Interviewer: Which surface of Arabidopsis thaliana LOB domain-containing protein 25 does this 90-residue minibinder cover?

Designer: Mainly one leucine-rich face of a long helix, against which the binder lays its first and third helices. The structures and binding effects, however believable, are computed rather than measured.

Interviewer: The target sequence is: MPKRETKKIKPSQEVIKEGPFLVAIHLKGIYMSNYTNSPCAACKFLRRKCTSDCVFAPYFPPEEPTKFANVHRIFGASNVSKILHEVAPHQREDAVNSLAYEAEARLKDPVYGCVGAISVLQRQVLRLQRELEETNADLMRYAGCLGGETTSAYGGRRG

The starting binder, our first baseline, is: PSKKETPMEKIKEVKELRQEVMDLQYIIAEKALNIVKSLKNPSKVAKQVEEQAEELMFLIENNDGSDESFEEVNESFDELMSLVEELAKE

The two are predicted to dock like this:
């Protein structure tokens, strides 16, 4: 059971006092205004730089990571981007909400969900294999610098 | 992989791929945990890495196969990677 008070990266936004609307209004000063330079949920998920012209950013805020995860799993980021660029800007929010609703419905259908999920999961495995190599290198560099000694004589501990 | 597959075979493939994802995440968490536990004077970030790695490993070990459980694992993994990147900059 998670008993820690701060599971997420944003320790003060939701905890301050009010609901999401009042928190957003209260923090609209420097912190929230600069937050537009932070990656949206889509760019965070895809591990890419979120630019000012990101088509996803207005519709996939970082506070709703599951919304993009569902849409990405069913449709894929490139298909969603294509759809958003094909519709008029004033229709995009409705289009995203329709895609999110459809994605959730398809994820609950075990037959359809399997077809879309297989390719998504295969890509995730490939990303994780690369991340494993990169993270291992980062951790070895940290352990070799200051943090202490590593006892990685062999990888035979667990696997 | 051009063979036509039954719905049961596709469901099994999804489960196997999800397990492969979690196995890789578990390996990463285990490596991070072992390194930070060996530190004599762990920083605040190193302690956060320890706690997050333990939480992720717990979530993986108790994954119930649901979409919600798998999403929780993935979110916990993203948090761990953020902390590891922060730790690496120390």
């Amino acid at each position: 059971m998670p008993k820690r008070e701060t599971k997420k990266i944003k320790p003060s936004q939701e905890v301050i006092k009010e609901g999401p609307f009042l928190v957003a209004i209260h923090l609209k000063g420097i912190y929230m205004s600069n937050y537009t330079n932070s990656p949206c949920a889509a760019c965070k998920f895809l591990r890419r730089k979120c630019t000012s012209d990101c088509v996803f950013a207005p519709y996939f805020p970082p506070e709703e990571p599951t919304k993009f995860a569902n849409v990405h799993r069913i449709f894929g980021a490139s298909n969603v981007s294509k759809i958003l660029h094909e519709v008029a800007p004033h229709q995009r929010e409705d289009a995203v909400n329709s895609l999110a609703y459809e994605a959730e419905a398809r994820l609950k259908d075990p037959v359809y969900g399997c077809v879309g999920a297989i390719s998504v999961l295969q890509r995730q495995v490939l990303r994780l294999q690369r991340e494993l190599e990169e993270t291992n290198a980062d951790l070895m560099r940290y352990a070799g610098c200051l943090g202490g000694e590593t006892t990685s004589a062999y990888g035979g501990r667990r696997g | 992989p051009s063979k036509k597959e039954t719905p049961m075979e596709k469901i099994k493939e999804v489960k196997e791929l999800r397990q492969e994802v979690m196995d890789l995440q578990y390996i990463i968490a285990e490596k991070a945990l072992n390194i930070v536990k060996s530190l004599k004077n762990p920083s605040k970030v190193a302690k956060q890495v320890e706690e997050q790695a333990e939480e992720l490993m717990f979530l993986i070990e108790n994954n119930d196969g649901s979409d919600e459980s798998f999403e929780e694992v993935n979110e916990s993994f993203d948090e761990l990677m953020s902390l590891v990147e922060e730790l690496a900059k120390e």

Binder Val14, in the first helix, touches target Cys114 and Ile118. Is the Val14Ile variant predicted to bind more strongly?

Designer: No, it appears comparable, so the baseline stays. Isoleucine also reaches target Ala117 and Leu121, and in a shifted pose binder Glu71 and Glu75 hydrogen-bond to target His72. One extra carbon apparently adds little by itself.

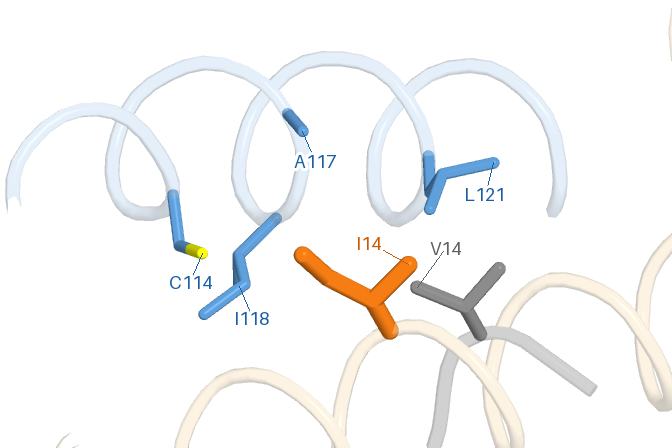
Val14Ile, with the old side chain gray, the new one orange, and target Cys114, Ala117, Ile118 and Leu121 blue. Here and below, any dashes link polar atoms that lie close in one sampled model; a bond that most other predictions lack is treated as absent in the text.

Interviewer: Binder Leu24 rests against target Val125, Leu128 and Gln129. Following Leu24Phe, how does binding compare with the baseline?

Designer: It is predicted to be worse, so leucine stays. No reliable pose emerges; the rigid ring may be too bulky where the two helices meet.

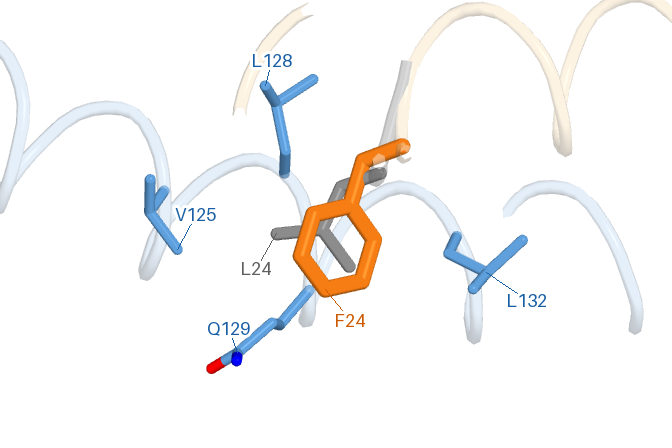
Leu24Phe with target Val125, Leu128, Gln129 and Leu132.

Interviewer: Further along, binder Lys31 contacts target Leu132 and Asn136, while binder Ala32 grazes target Leu139. After Lys31Tyr+Ala32Phe, how well does it bind?

Designer: Less well than before, by prediction, and neither edit is kept. Its placement becomes uncertain. Two adjacent rings may crowd the interface, though either edit could be responsible.

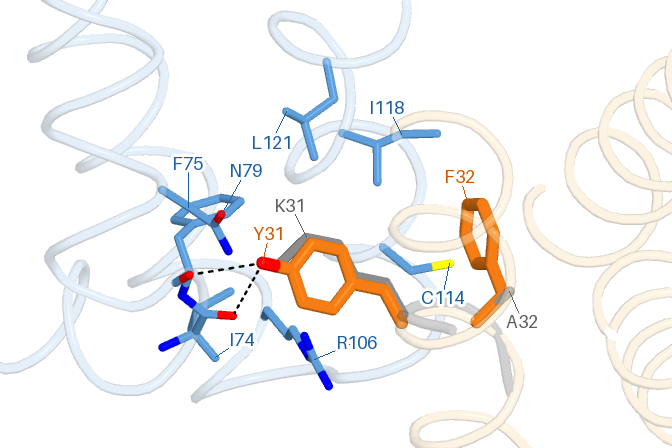
Lys31Tyr+Ala32Phe, with the old binder overlaid on the new pose and target residues including Phe75, Arg106 and Ile118.

Interviewer: Binder Lys4, early in the first helix, has no steady partner, and Ala32 only brushes target Leu139. Would you expect Lys4Tyr+Ala32Tyr to loosen the hold?

Designer: No, the predicted hold is far tighter, and this becomes the baseline. The pose shifts, and Tyr32 hydrogen-bonds to target Thr135 and Asp138 while lying against target Tyr154. Tyr4 just skims target Glu86. A ring with a hydroxyl plausibly suits the partly polar patch facing position 32, but the two contributions cannot be separated.

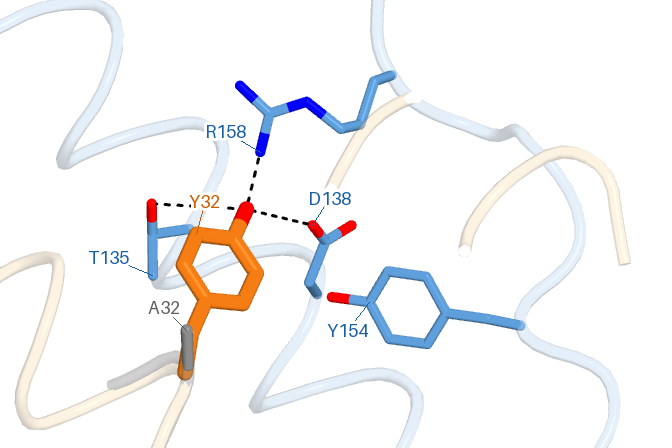
Ala32Tyr, with the old binder overlaid on the new pose and target Thr135, Asp138, Tyr154 and Arg158.

Interviewer: Besides those Tyr32 contacts, binder Val21 touches target Gln124 and Leu128, and binder Phe77, in the third helix, shares that leucine. Is Val21Ile+Tyr32Asp+Phe77Tyr predicted to bind more strongly?

Designer: No, it looks comparable and is not carried forward. Asp32 forms a salt bridge with target Arg157 and a hydrogen bond with target Tyr154. Ile21 adds target Leu121 and Val125, and Tyr77 hydrogen-bonds to target Glu131. These gains may offset the lost ring.

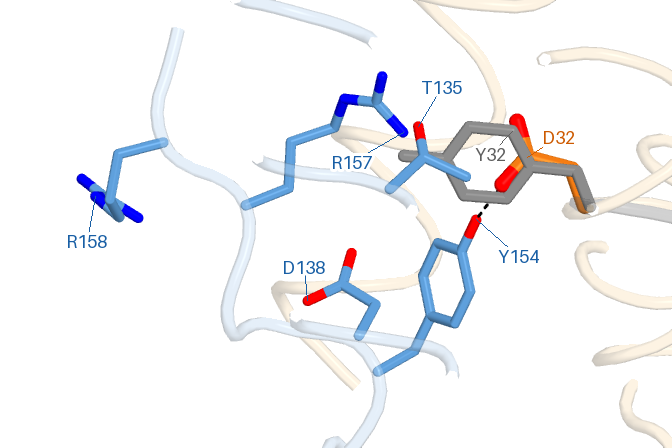
Tyr32Asp with target Thr135, Asp138, Tyr154, Arg157 and Arg158.

Interviewer: Binder Pro7 grazes target Ser98; Leu17 sits against target Ile118, Leu121 and Gln122; and Ile28 meets target Glu131 and Leu132. How does Pro7Tyr+Leu17Gly+Ile28Tyr compare with the baseline?

Designer: Predicted binding is far worse, so the baseline stands. There is no dependable pose. Glycine removes a central hydrophobic side chain and tends to destabilize helices, though either tyrosine could also hurt.

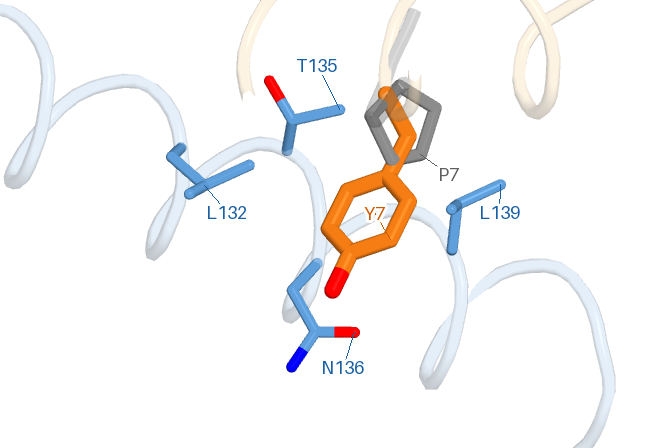
Pro7Tyr, with the old binder overlaid on the new pose and target Leu132, Thr135, Asn136 and Leu139.

Interviewer: Binder Lys10 pairs with target Glu102, touches target Cys114 and lies near the target's like-charged Arg106. Pro7 skims target Ser98, and Gln48, in the binder's second helix, has no regular contact. After Pro7Ile+Lys10Phe+Gln48Glu, how well does it bind?

Designer: About as well as before, the prediction says, so none is kept. Ile7 and Phe10 both reach target Val111, Phe10 also meets target Cys114 and Val115, and Glu48 stays unengaged. Hydrophobic packing may simply replace the salt bridge.

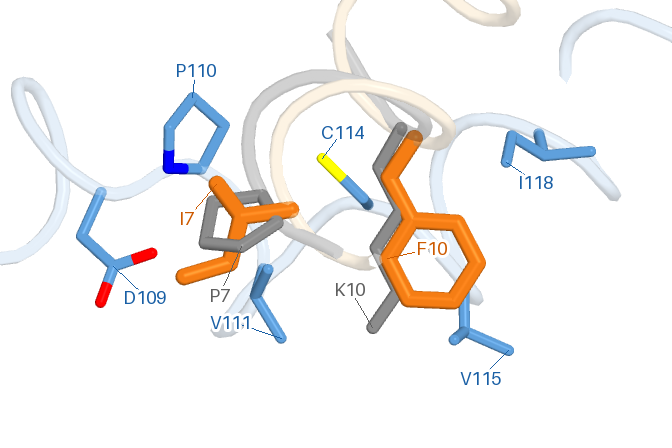
Pro7Ile+Lys10Phe, with the old binder overlaid on the new pose and target residues including Val111, Cys114 and Val115.

Interviewer: Binder Val14 now touches target Tyr101 and Ile118, Val21 meets target Gln124 and Leu128, and Lys40, in a binder loop, contacts target Glu149. Would you expect Val14Ile+Val21Tyr+Lys40Tyr to loosen the hold?

Designer: Yes, the modelled hold probably loosens, and the baseline stays. Ile14 meets target Cys114, Ile118 and Leu121, Tyr21 hydrogen-bonds to target Arg127, and Tyr40 finds no partner. Binder Gln25, Ile28 and Lys31 lose contacts, perhaps because a ring at 21 pushes the helices apart.

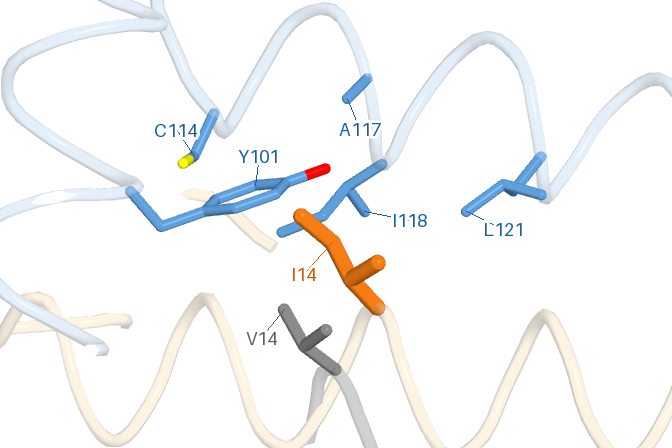
Val14Ile with target Tyr101, Cys114, Ala117, Ile118 and Leu121.

Interviewer: Binder Val21 still meets target Gln124 and Leu128, Tyr32 bonds to target Thr135 and Asp138, and Val84, in the binder's third helix, has no steady contact. Is Val21Ile+Tyr32Phe+Val84Met predicted to bind more strongly?

Designer: No, it appears to bind far more weakly and is dropped. No trustworthy pose emerges. Phenylalanine lacks the hydrogen bonding that tyrosine and aspartate offer at 32, which may matter, but the other edits cannot be cleared.

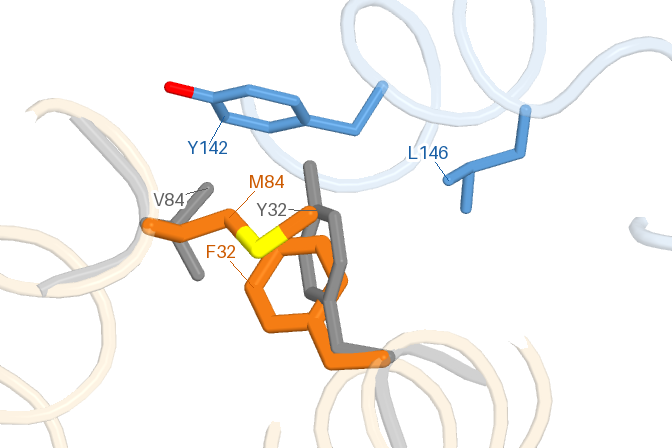
Tyr32Phe+Val84Met, with the old binder overlaid on the new pose and target Tyr142 and Leu146.

Interviewer: Binder Ile27, in the first helix, leans on target Leu132. Following Ile27Glu, how does binding compare?

Designer: It is predicted to be slightly better, making this the baseline. Glu27 touches the same leucine in a shifted pose, while binder Ala88 leaves target Tyr154. The contacts do not explain the gain.

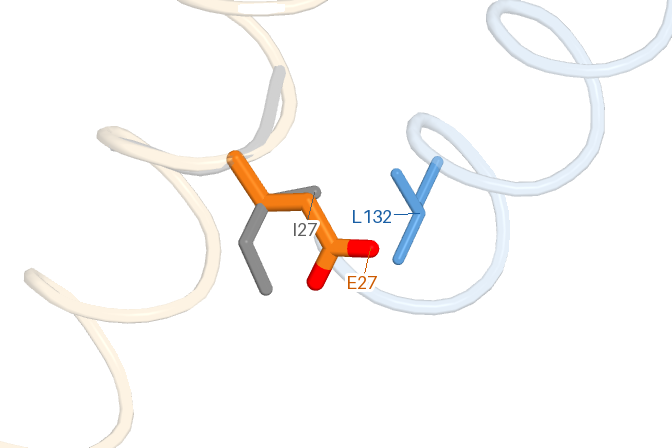
Ile27Glu, with the old binder overlaid on the new pose and target Leu132.

Interviewer: Binder Lys10 now touches target Cys114 and Ile118, Val14 touches target Ile118, and binder Ile11 has no stable partner. After Lys10Asn+Ile11Tyr+Val14Ile, how well does it bind?

Designer: Better than before, by prediction, and all three enter the baseline. The pose shifts: Asn10 hydrogen-bonds to target Glu102, Tyr11 lies against target Asn97, Ser98 and Tyr101, and Ile14 spans target Tyr101, Cys114, Ile118 and Leu121. Covering this neighbouring helical surface may be the benefit. Val14Ile alone changes little in the starting binder, so the gain likely involves the other edits.

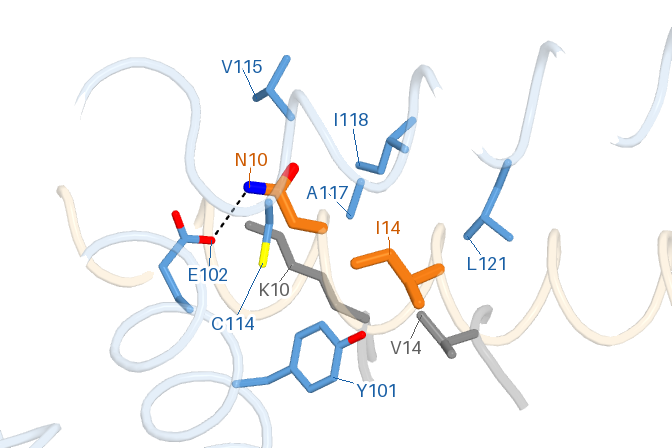
Lys10Asn+Val14Ile with target residues including Tyr101, Glu102, Cys114 and Ile118.

Interviewer: Binder Gln19, midway along the first helix, makes no lasting contact. Would you expect Gln19Trp to loosen the hold?

Designer: No, the predicted hold is about unchanged, and glutamine stays. Tryptophan meets target Met1, Ile9 and Gln13, but contacts elsewhere slip, including binder Met8 with target Ala95. Gains and losses may cancel.

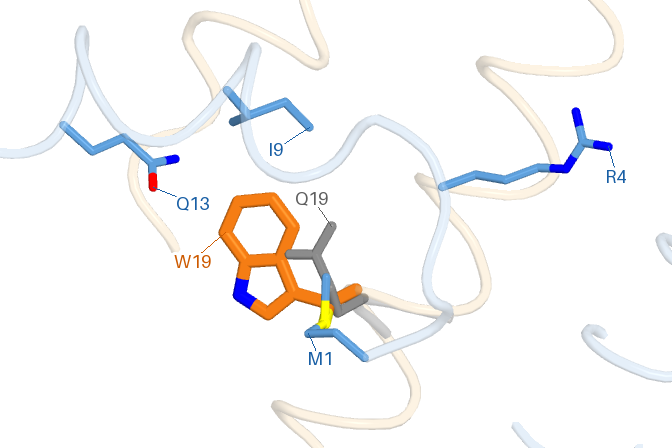
Gln19Trp with target Met1, Arg4, Ile9 and Gln13.

Interviewer: Binder Lys3, in the opening loop, brushes target Phe75 and Asn79, while Tyr4 now hydrogen-bonds to that asparagine and rests on target Ile83. Is Lys3Leu+Tyr4Glu predicted to bind more strongly?

Designer: No, it appears weaker, so the baseline stands. Neither new residue holds a contact, and binder Pro7 loses target Phe75. Removing the tyrosine plausibly frees this end of the helix, although Leu3 may contribute.

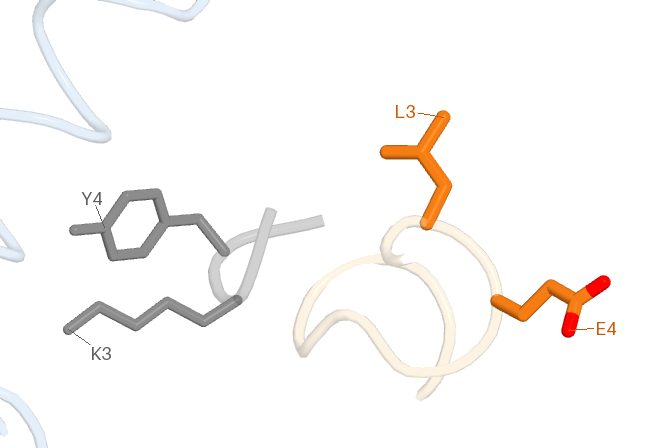
Lys3Leu+Tyr4Glu, with the old binder overlaid on the new pose and no target residue near enough to draw.

Interviewer: Binder Pro7 now nestles against target Phe75, Leu99 and Glu102, and Asp67, in the binder's third helix, grazes target Tyr101. Following Pro7Asn+Asp67Met, how does binding compare?

Designer: It is computed to be worse, and neither edit is kept. Asn7 touches target Ser98 and Glu102, Met67 has no steady partner, and binder Asn10 loses its hydrogen bond. A polar amide probably suits the target's Phe75 and Leu99 poorly, though that edit is not isolated.

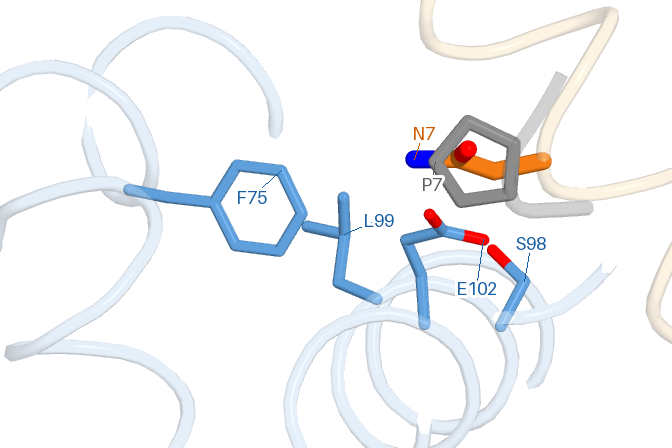
Pro7Asn with target Phe75, Ser98, Leu99 and Glu102.

Interviewer: Which variant ranks best overall?

Designer: Lys4Tyr+Lys10Asn+Ile11Tyr+Val14Ile+Ile27Glu+Ala32Tyr, predicted to bind far better than the start, with moderate confidence in its interface. Its sequence is: PSKYETPMENYKEIKELRQEVMDLQYEIAEKYLNIVKSLKNPSKVAKQVEEQAEELMFLIENNDGSDESFEEVNESFDELMSLVEELAKE

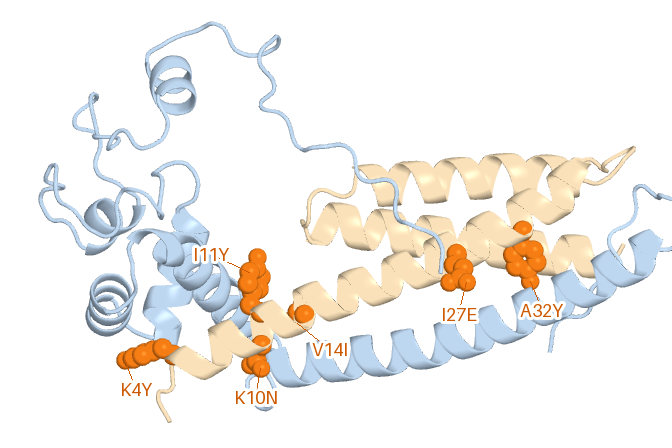
The final complex, with the target pale blue, the binder pale orange, and side chains that differ from the start as orange spheres.

Interviewer: What does this target want from a binder?

Designer: The predictions favor aliphatic side chains at binder positions 14, 17, 21, 24 and 28, following the target's stripe from Ile118 to Leu132, backed by binder Phe70 and Phe77. At one end they favor tyrosines at 4 and 11, a nonpolar residue at 7, and, in that company, asparagine at 10 facing target Glu102. At the other, they favor a hydrogen-bonding side chain at 32, such as tyrosine facing target Thr135 and Asp138. Glutamate at 27 is slightly preferred to isoleucine.

They disfavor phenylalanine at 24. From combined edits, and so less certainly, they also disfavor glycine at 17, tyrosine at 21 or 28, phenylalanine at 32, glutamate at 4 and asparagine at 7.